A nanobody against a Nocardia nuclear transport factor 2 family protein

The starting design was a 120-residue nanobody that lay across the strands of a nuclear transport factor 2 family protein from Nocardia, touching it with all three CDR loops and part of its framework. Every structure and binding effect described here was computed, and none has been measured.

Target sequence, possibly one domain of the protein: MDTLDAIHHQAGNYLIDLDGDEATAHADSVAVHVNNSATNGKTRTFIGSYALTARRTAAGWRISKFHYLLKVIEGNADLT

Starting nanobody: DVQLVESGGGLVQAGGSLRLSCAASGFTFDDVSMYWGRQAPGKGREWVSGINQDGSETAYASSVKGRFTISRDNAKNTLYLQMNNLKPEDTALYYCARIVFDGFHPPIYWGQGTQVTVSS

Co-folded model of the target and the binder:
């Protein structure tokens, strides 16, 4: 799979906690990937969530930890 | 070189159990979520289960929930799938996978697969 013809990404259900120079965030996400050249279906949908931790530094906020879990794949998983 | 090598498949009677393993190498195992998928004869590849980087969150397809348990041992770079109460419809080639989530290019990296055959 060299390129995607389209990508649609939505995230929501944000939960953000600030505690001084540390922050945590949670979100749920949906991503749809399109390959018009695929022969077993042109779309693939990822449904998942992420959790991250960020820390304030002299240069601004930086992500210090990132966890993602894909929970469901719908459609043509290989996009072939 | 990234490698995912599945093992533990075999022939089992309905109601039986198997434990699959996936040995991973060539990447930092505890930095990525890991997954199991399967492909039954004549069908497309199906997502089965997933586990996050430290094992604290898991997810299952509805068809296997309550019967299959995903786990990981990050010290051994190994992913597991405990399969209990197996049914003939679980017959498939089982693959472990990782997904590199680099924004909008999430290629799925599949292993070679291990065959599970459940007889009635």

Residues are numbered sequentially along each chain, without an antibody numbering scheme. In CDR1, S33 and Y35 hydrogen-bonded to the backbone of target Y68 and L70, respectively. CDR2 rested on target H67, L69 and K71, with its E57 forming a salt bridge to that lysine. In CDR3, I99, P106 and I108 gathered around target F46, F101 met target Y68, and F104 covered target I7 and H9. From the framework, W47 lay along target K71, V72 and I73, while R45 and W110 made polar contacts with target D78.

Each variant was built on the best design so far, called the baseline, and compared with it. All changes were in the nanobody.

Predicted affinity after N52Q/F104Y was about the same as at the start. The longer glutamine in CDR2 kept the contact with target L69 and also reached H67, while the tyrosine in CDR3 stayed on target I7 but lost H9. Both changes preserved much of the original chemistry, which may explain the level result. Neither was kept.

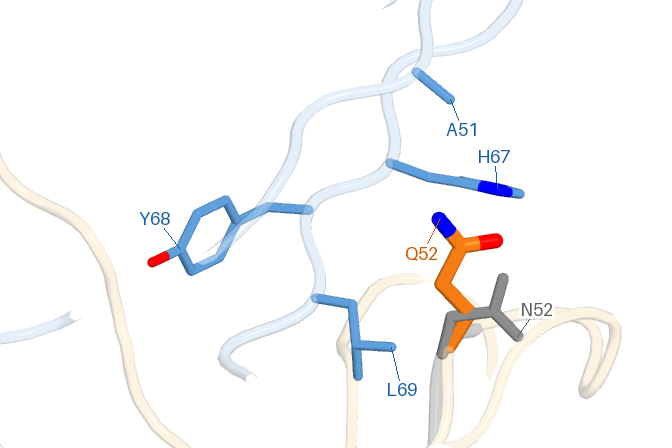
N52Q beside target A51, H67, Y68 and L69, with the old side chain in gray, the new one in orange and target residues in blue. The close-ups each come from a single predicted structure, whose polar contacts are dashed; the text follows the consensus of the predictions, so the two can differ.

The A59R/F101Y variant was modeled as on par with the baseline and was set aside. In CDR3, the tyrosine added target Y50 and F66 to the existing contact with Y68. In CDR2, the arginine touched target K71 as alanine had, but brought two positive charges together, and the salt bridge from binder E57 disappeared. Gains and losses may have offset each other.

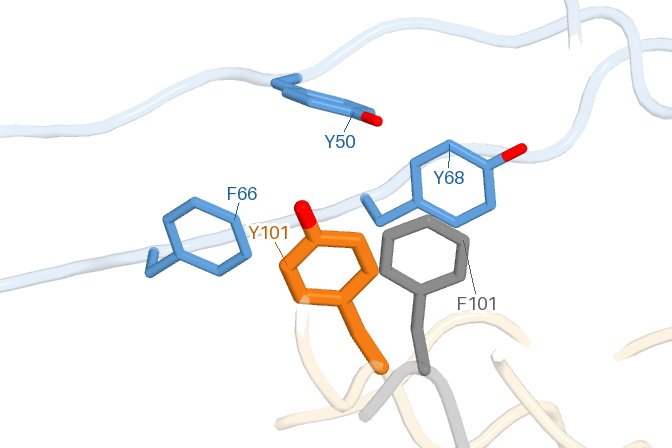
F101Y with target Y50, F66 and Y68.

F101V/F104L left predicted binding essentially unchanged, and the baseline stood. Valine touched target F66 as well as Y68, while leucine held target I7 and gave up H9. Two aromatic rings had left CDR3 at no apparent net cost, suggesting that smaller hydrophobic side chains could cover these patches.

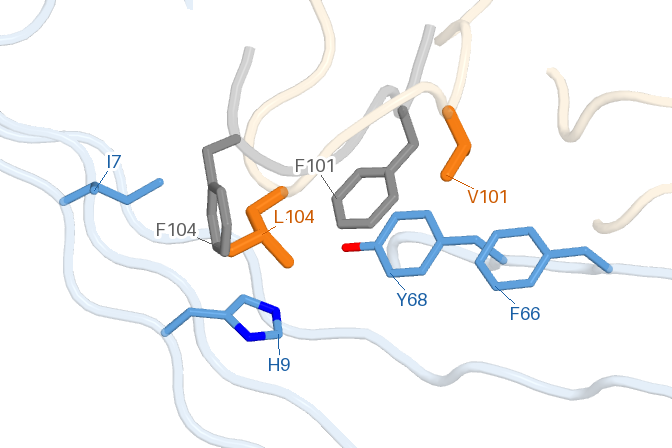
F101V and F104L with target I7, H9, F66 and Y68.

Computed against the baseline, I51V/E57S was flat for binding and was not adopted. Either side chain at binder position 51 only grazed target L69. Serine at 57 lost the salt bridge to target K71 and most of the contact with L69. That CDR2 charge pair therefore seemed dispensable, as salt bridges often are when water can solvate both partners.

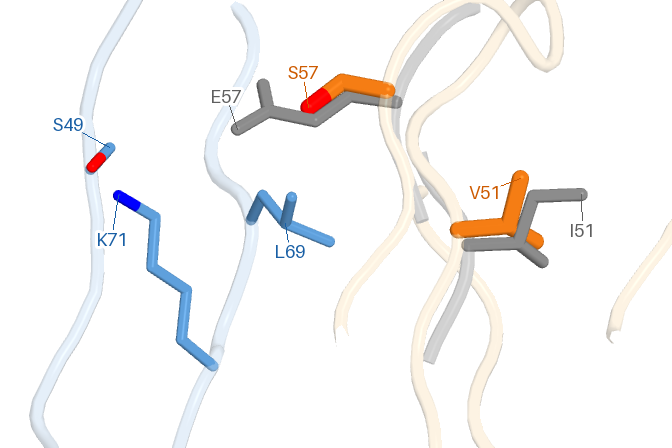
I51V and E57S with target S49, L69 and K71.

Expected affinity fell after G50L/Q53L, and the variant was dropped. In CDR2, G50 had just brushed target L69 and Q53 had rested against target H67, but the changed nanobody could not be placed reliably. Leucine might have crowded the space beside the glycine, or been a poor substitute for a polar amide next to histidine. This pair alone could not distinguish the two.

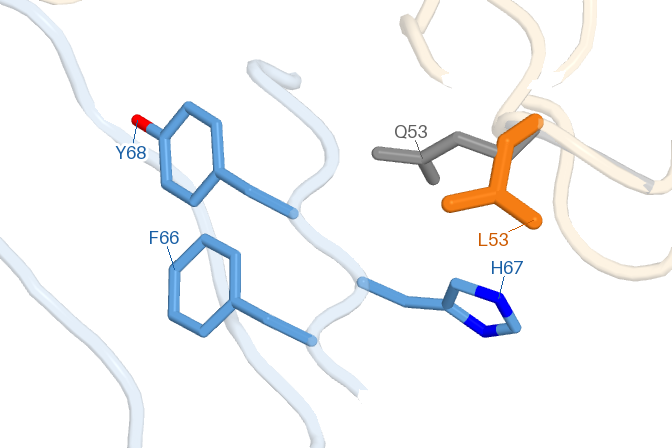
Q53L with target F66, H67 and Y68.

With F104L alone, the nanobody was predicted to bind about as tightly as the baseline, so phenylalanine stayed. Leucine again kept target I7 and lost H9, while neighboring binder H105 picked up target D2. The ring's contact with the target histidine appeared to be replaceable.

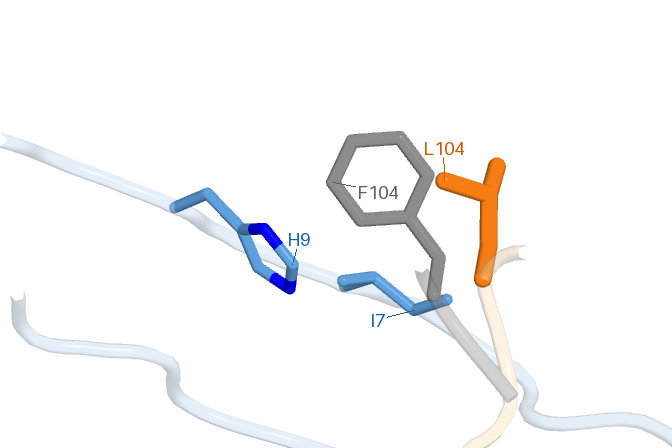
F104L with target I7 and H9.

T58F made no appreciable difference to modeled binding and was not retained. Despite its size, the phenylalanine only skimmed target L69, like the threonine before it, so this CDR2 position seemed poorly placed to add packing. Elsewhere, binder Q53 gained a hydrogen bond to target H67, while binder E57 lost its contacts and binder P106 lost its backbone hydrogen bond to target R44.

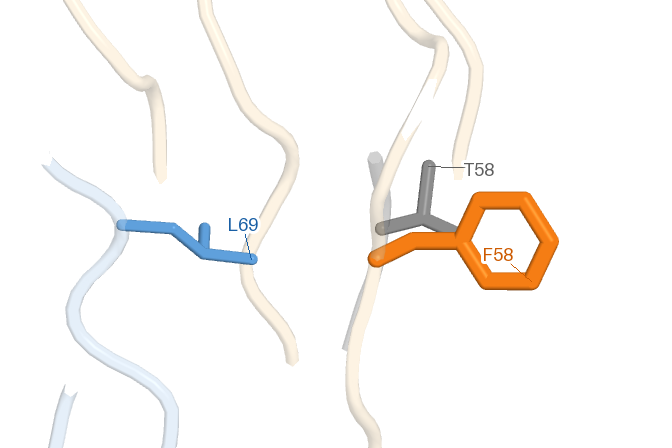
T58F with target L69.

The computed effect of G50V on binding was negative, and glycine was kept. Where glycine had sat lightly against target L69, valine left the complex without a dependable arrangement. Glycine fits tight spaces and permits backbone angles that a branched residue resists, and either property could have mattered. This also made position 50 a plausible source of the trouble with G50L/Q53L.

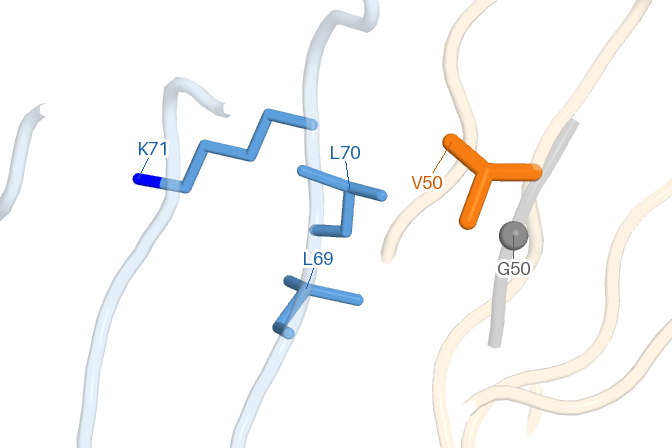
G50V with target L69, L70 and K71.

Modeled affinity held steady after I99M, leaving the baseline in place. The flexible methionine in CDR3 kept target F46 and L70 and reached Y68 too, and binder F101 spread onto target Y50 and F66. Binder P106, however, lost its hydrogen bond to target R44. Wider hydrophobic contact brought no net benefit here.

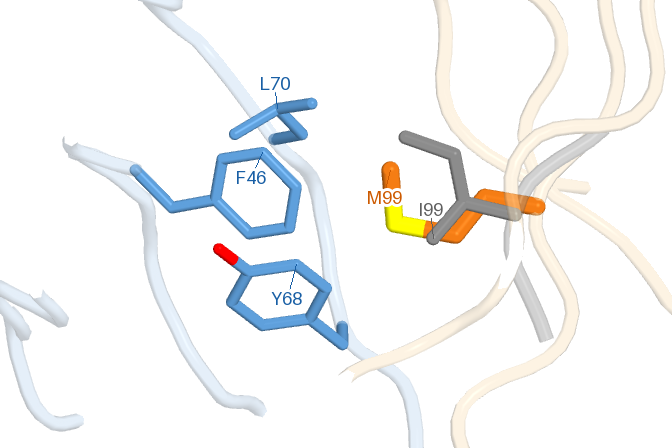
I99M with target F46, Y68 and L70.

The F101L variant was expected to bind much like the baseline and was not taken forward. Leucine preserved the contact with target Y68 and added F66, while binder Y35 gained target L69. As with valine, a nonaromatic side chain seemed adequate against this aromatic patch.

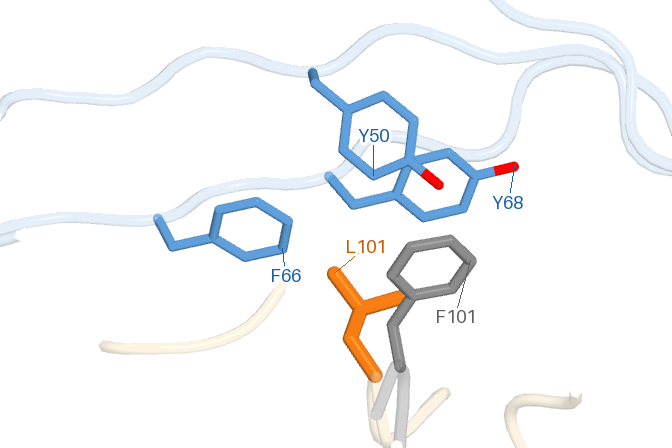
F101L with target Y50, F66 and Y68.

Y35E weakened predicted binding and was rejected. The CDR1 tyrosine had both leaned on target L70 and hydrogen-bonded to its backbone, and with glutamate no convincing binding mode emerged. A shorter, charged side chain probably suited this spot poorly, since it lacks the ring's packing surface and normally cannot donate a hydrogen bond.

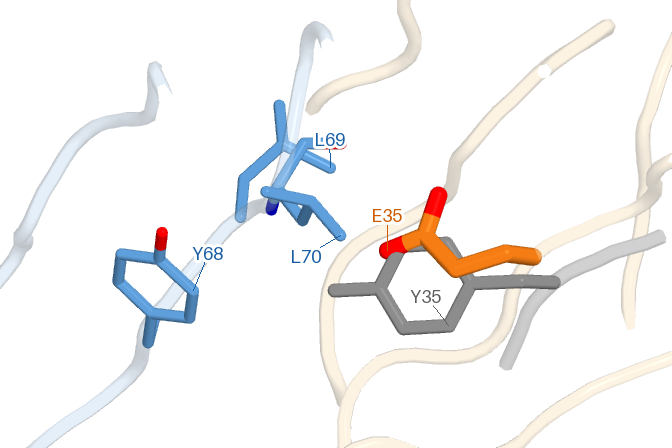
Y35E with target Y68, L69 and L70.

Against the baseline, G50L/F104M was computed to be unfavorable for binding and was discarded. The nanobody's position became uncertain, so the old contacts with target L69, I7 and H9 could not be followed. Methionine was not tested alone, but suspicion fell on G50L, because position 104 had accepted other side chains and every variant replacing G50 had fared worse.

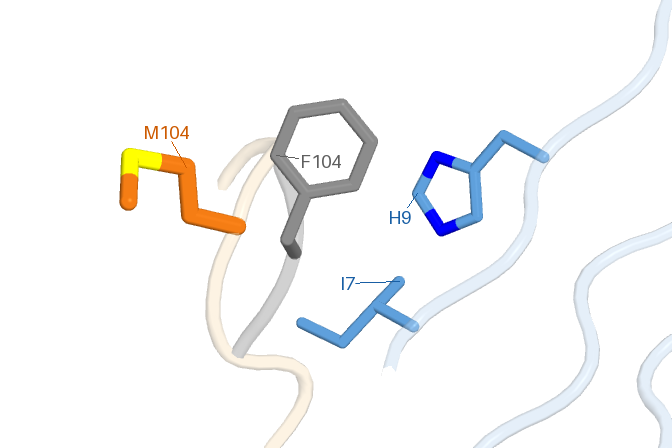
F104M with target I7 and H9.

Predicted affinity was essentially unchanged after V100I, and valine remained. Neither side chain made a lasting contact with the target. Although its CDR3 neighbors were both in the interface, this position apparently gave the extra carbon nothing to touch.

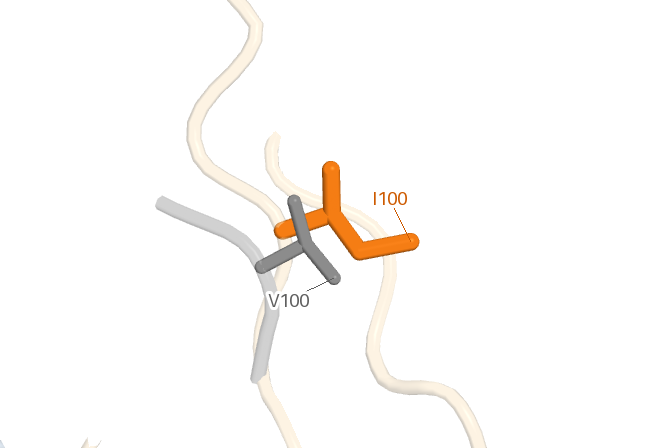
V100I, with no target residue near enough to be drawn.

The E57Y/I108Y variant was predicted to bind more loosely than the baseline and went no further. Binder E57 had touched target L69 and paired with K71, while binder I108 in CDR3 had sat against target F46 and A77. With the two tyrosines, no trustworthy placement was found. Losing the salt bridge had been tolerated before, so added bulk was a likelier cause, though it could have been at either site.

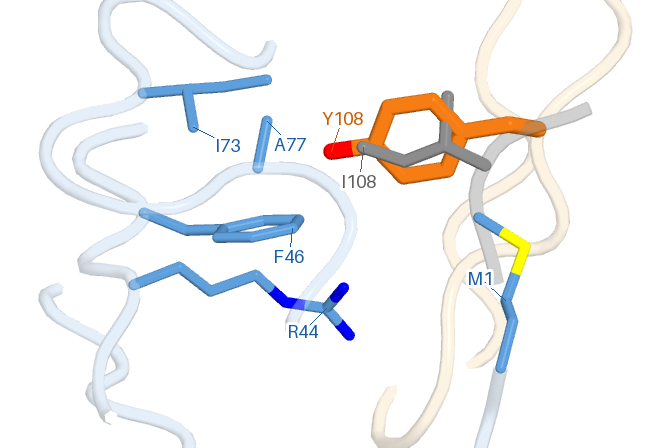
I108Y with target M1, R44, F46, I73 and A77.

F101M left modeled binding about where it was, and the baseline did not move. Methionine lay against target Y68 just as phenylalanine had. Together with the tyrosine, valine and leucine variants, this suggested that position 101 accepted hydrophobic surface in many shapes.

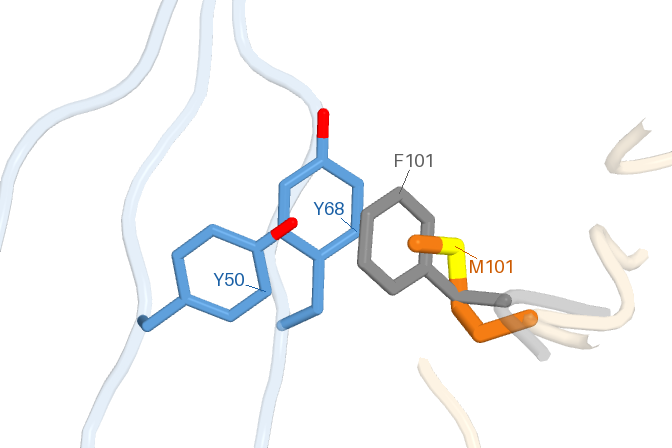
F101M with target Y50 and Y68.

The computed effect of I108D/Y109R on binding was strongly positive, and this variant became the baseline. Aspartate gave up the isoleucine's contacts with target F46 and A77, and neither new CDR3 residue touched the target consistently. The nanobody shifted, bringing its S33 against target Y68, its Y35 against target I73 and its W47 against target L70, while both CDR1 hydrogen bonds to the target backbone were lost. These contacts do not readily explain so large a gain. The new charges may have reshaped the base of CDR3, but neither change can be credited alone.

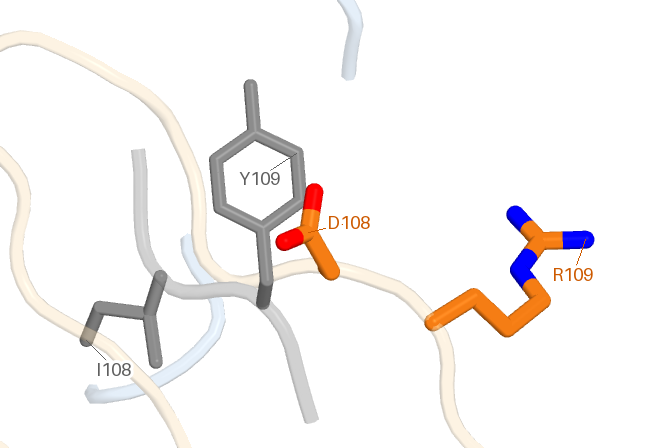
I108D and Y109R, with no target residue near enough to be drawn.

Expected affinity dropped sharply after S33Y/T58D, and neither change was kept. In the new baseline, the small binder S33 rested on target Y68, while binder T58 hardly reached target L69. The variant had no reliable fit. A tyrosine may have been too large so near the target strand, although the new charge at 58 could also have contributed.

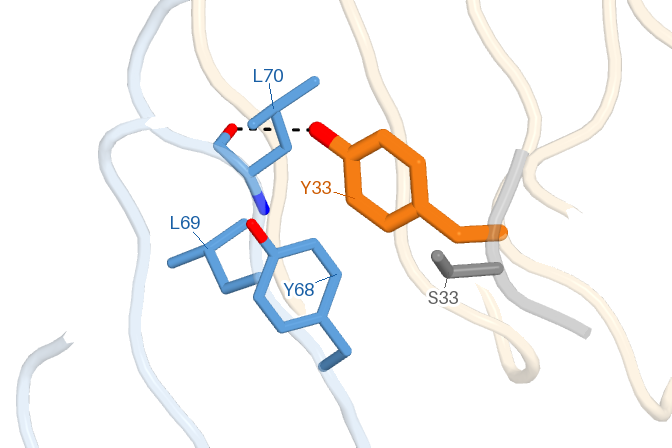
S33Y with target Y68, L69 and L70.

The S33Q/N52F variant was modeled as a far looser binder than the baseline and was set aside. It enlarged both the serine beside target Y68 and an asparagine that had only brushed target H67, Y68 and L69, and no well-defined complex resulted. Crowding at binder position 33 would fit both this result and the previous one, but each involved a second change.

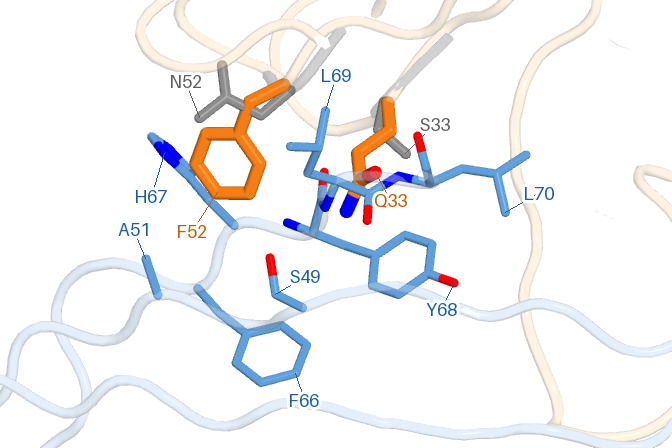
S33Q and N52F with target S49, A51, F66, H67, Y68, L69 and L70.

P107M strengthened predicted binding and was carried forward. The CDR3 proline had lain against target R44, whereas methionine reached L4 in a target loop. The nanobody shifted again: its S33 regained the hydrogen bond to the target Y68 backbone, its H105 met target I7 and its P106 met target A31. In exchange, binder I99 left target F46 and L70, and binder A59 left target L69. The benefit could have come from the new hydrophobic contact, from releasing proline's constraint on the loop, or both.

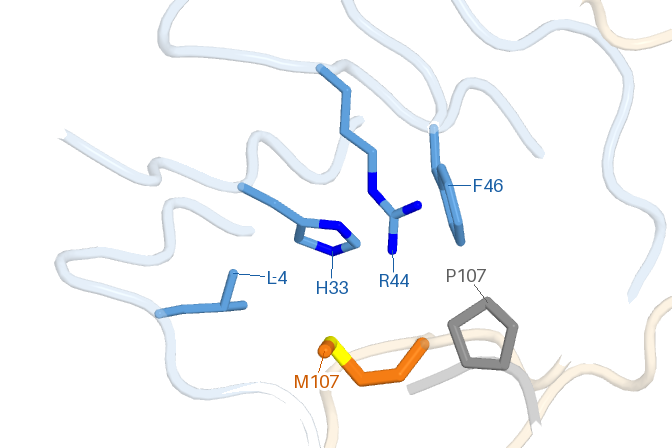
P107M with target L4, H33, R44 and F46.

The best design overall was therefore P107M/I108D/Y109R. It was predicted to bind far better than the starting nanobody, although confidence in its modeled interface was only moderate.

Final nanobody: DVQLVESGGGLVQAGGSLRLSCAASGFTFDDVSMYWGRQAPGKGREWVSGINQDGSETAYASSVKGRFTISRDNAKNTLYLQMNNLKPEDTALYYCARIVFDGFHPMDRWGQGTQVTVSS

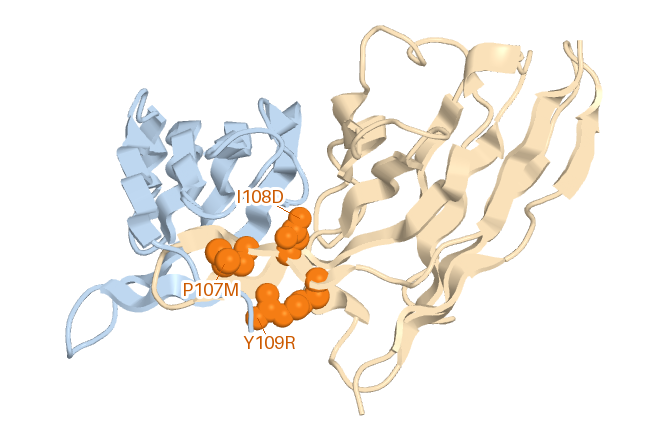
The final complex, with the target in pale blue, the nanobody in pale orange and the side chains changed by P107M/I108D/Y109R as orange spheres.

The predictions favored a binder that covered the target strand from F66 to I73 with both packing and backbone hydrogen bonds. In the final model, the polar binder residues S33 and Q53 supplied those bonds. The aromatic binder residues Y35 and W47 covered the stretch from target L70 to I73, and binder I99 and F101 met target Y68. Framework R45 supplied a positive partner for target D78.

Both improvements came from positions 107 to 109 of CDR3, and both moved the nanobody on the target. The favored combination was a flexible hydrophobic residue at 107, against target L4, followed by aspartate and arginine. Binder D108 paired with target R44 and touched F46 in the final model, but only once M107 was present, so that salt bridge cannot explain the earlier gain. Beside them, binder P106 nestled among target H9, A31, F46 and Y68.

Hydrophobic swaps at binder positions 99, 101 and 104 offered no clear gain, and the E57 salt bridge appeared optional. The predictions favored keeping glycine at 50 and tyrosine rather than glutamate at 35. More tentatively, because the evidence came from paired changes, they favored keeping position 33 small and avoiding bulky rings at 57 and 108 together.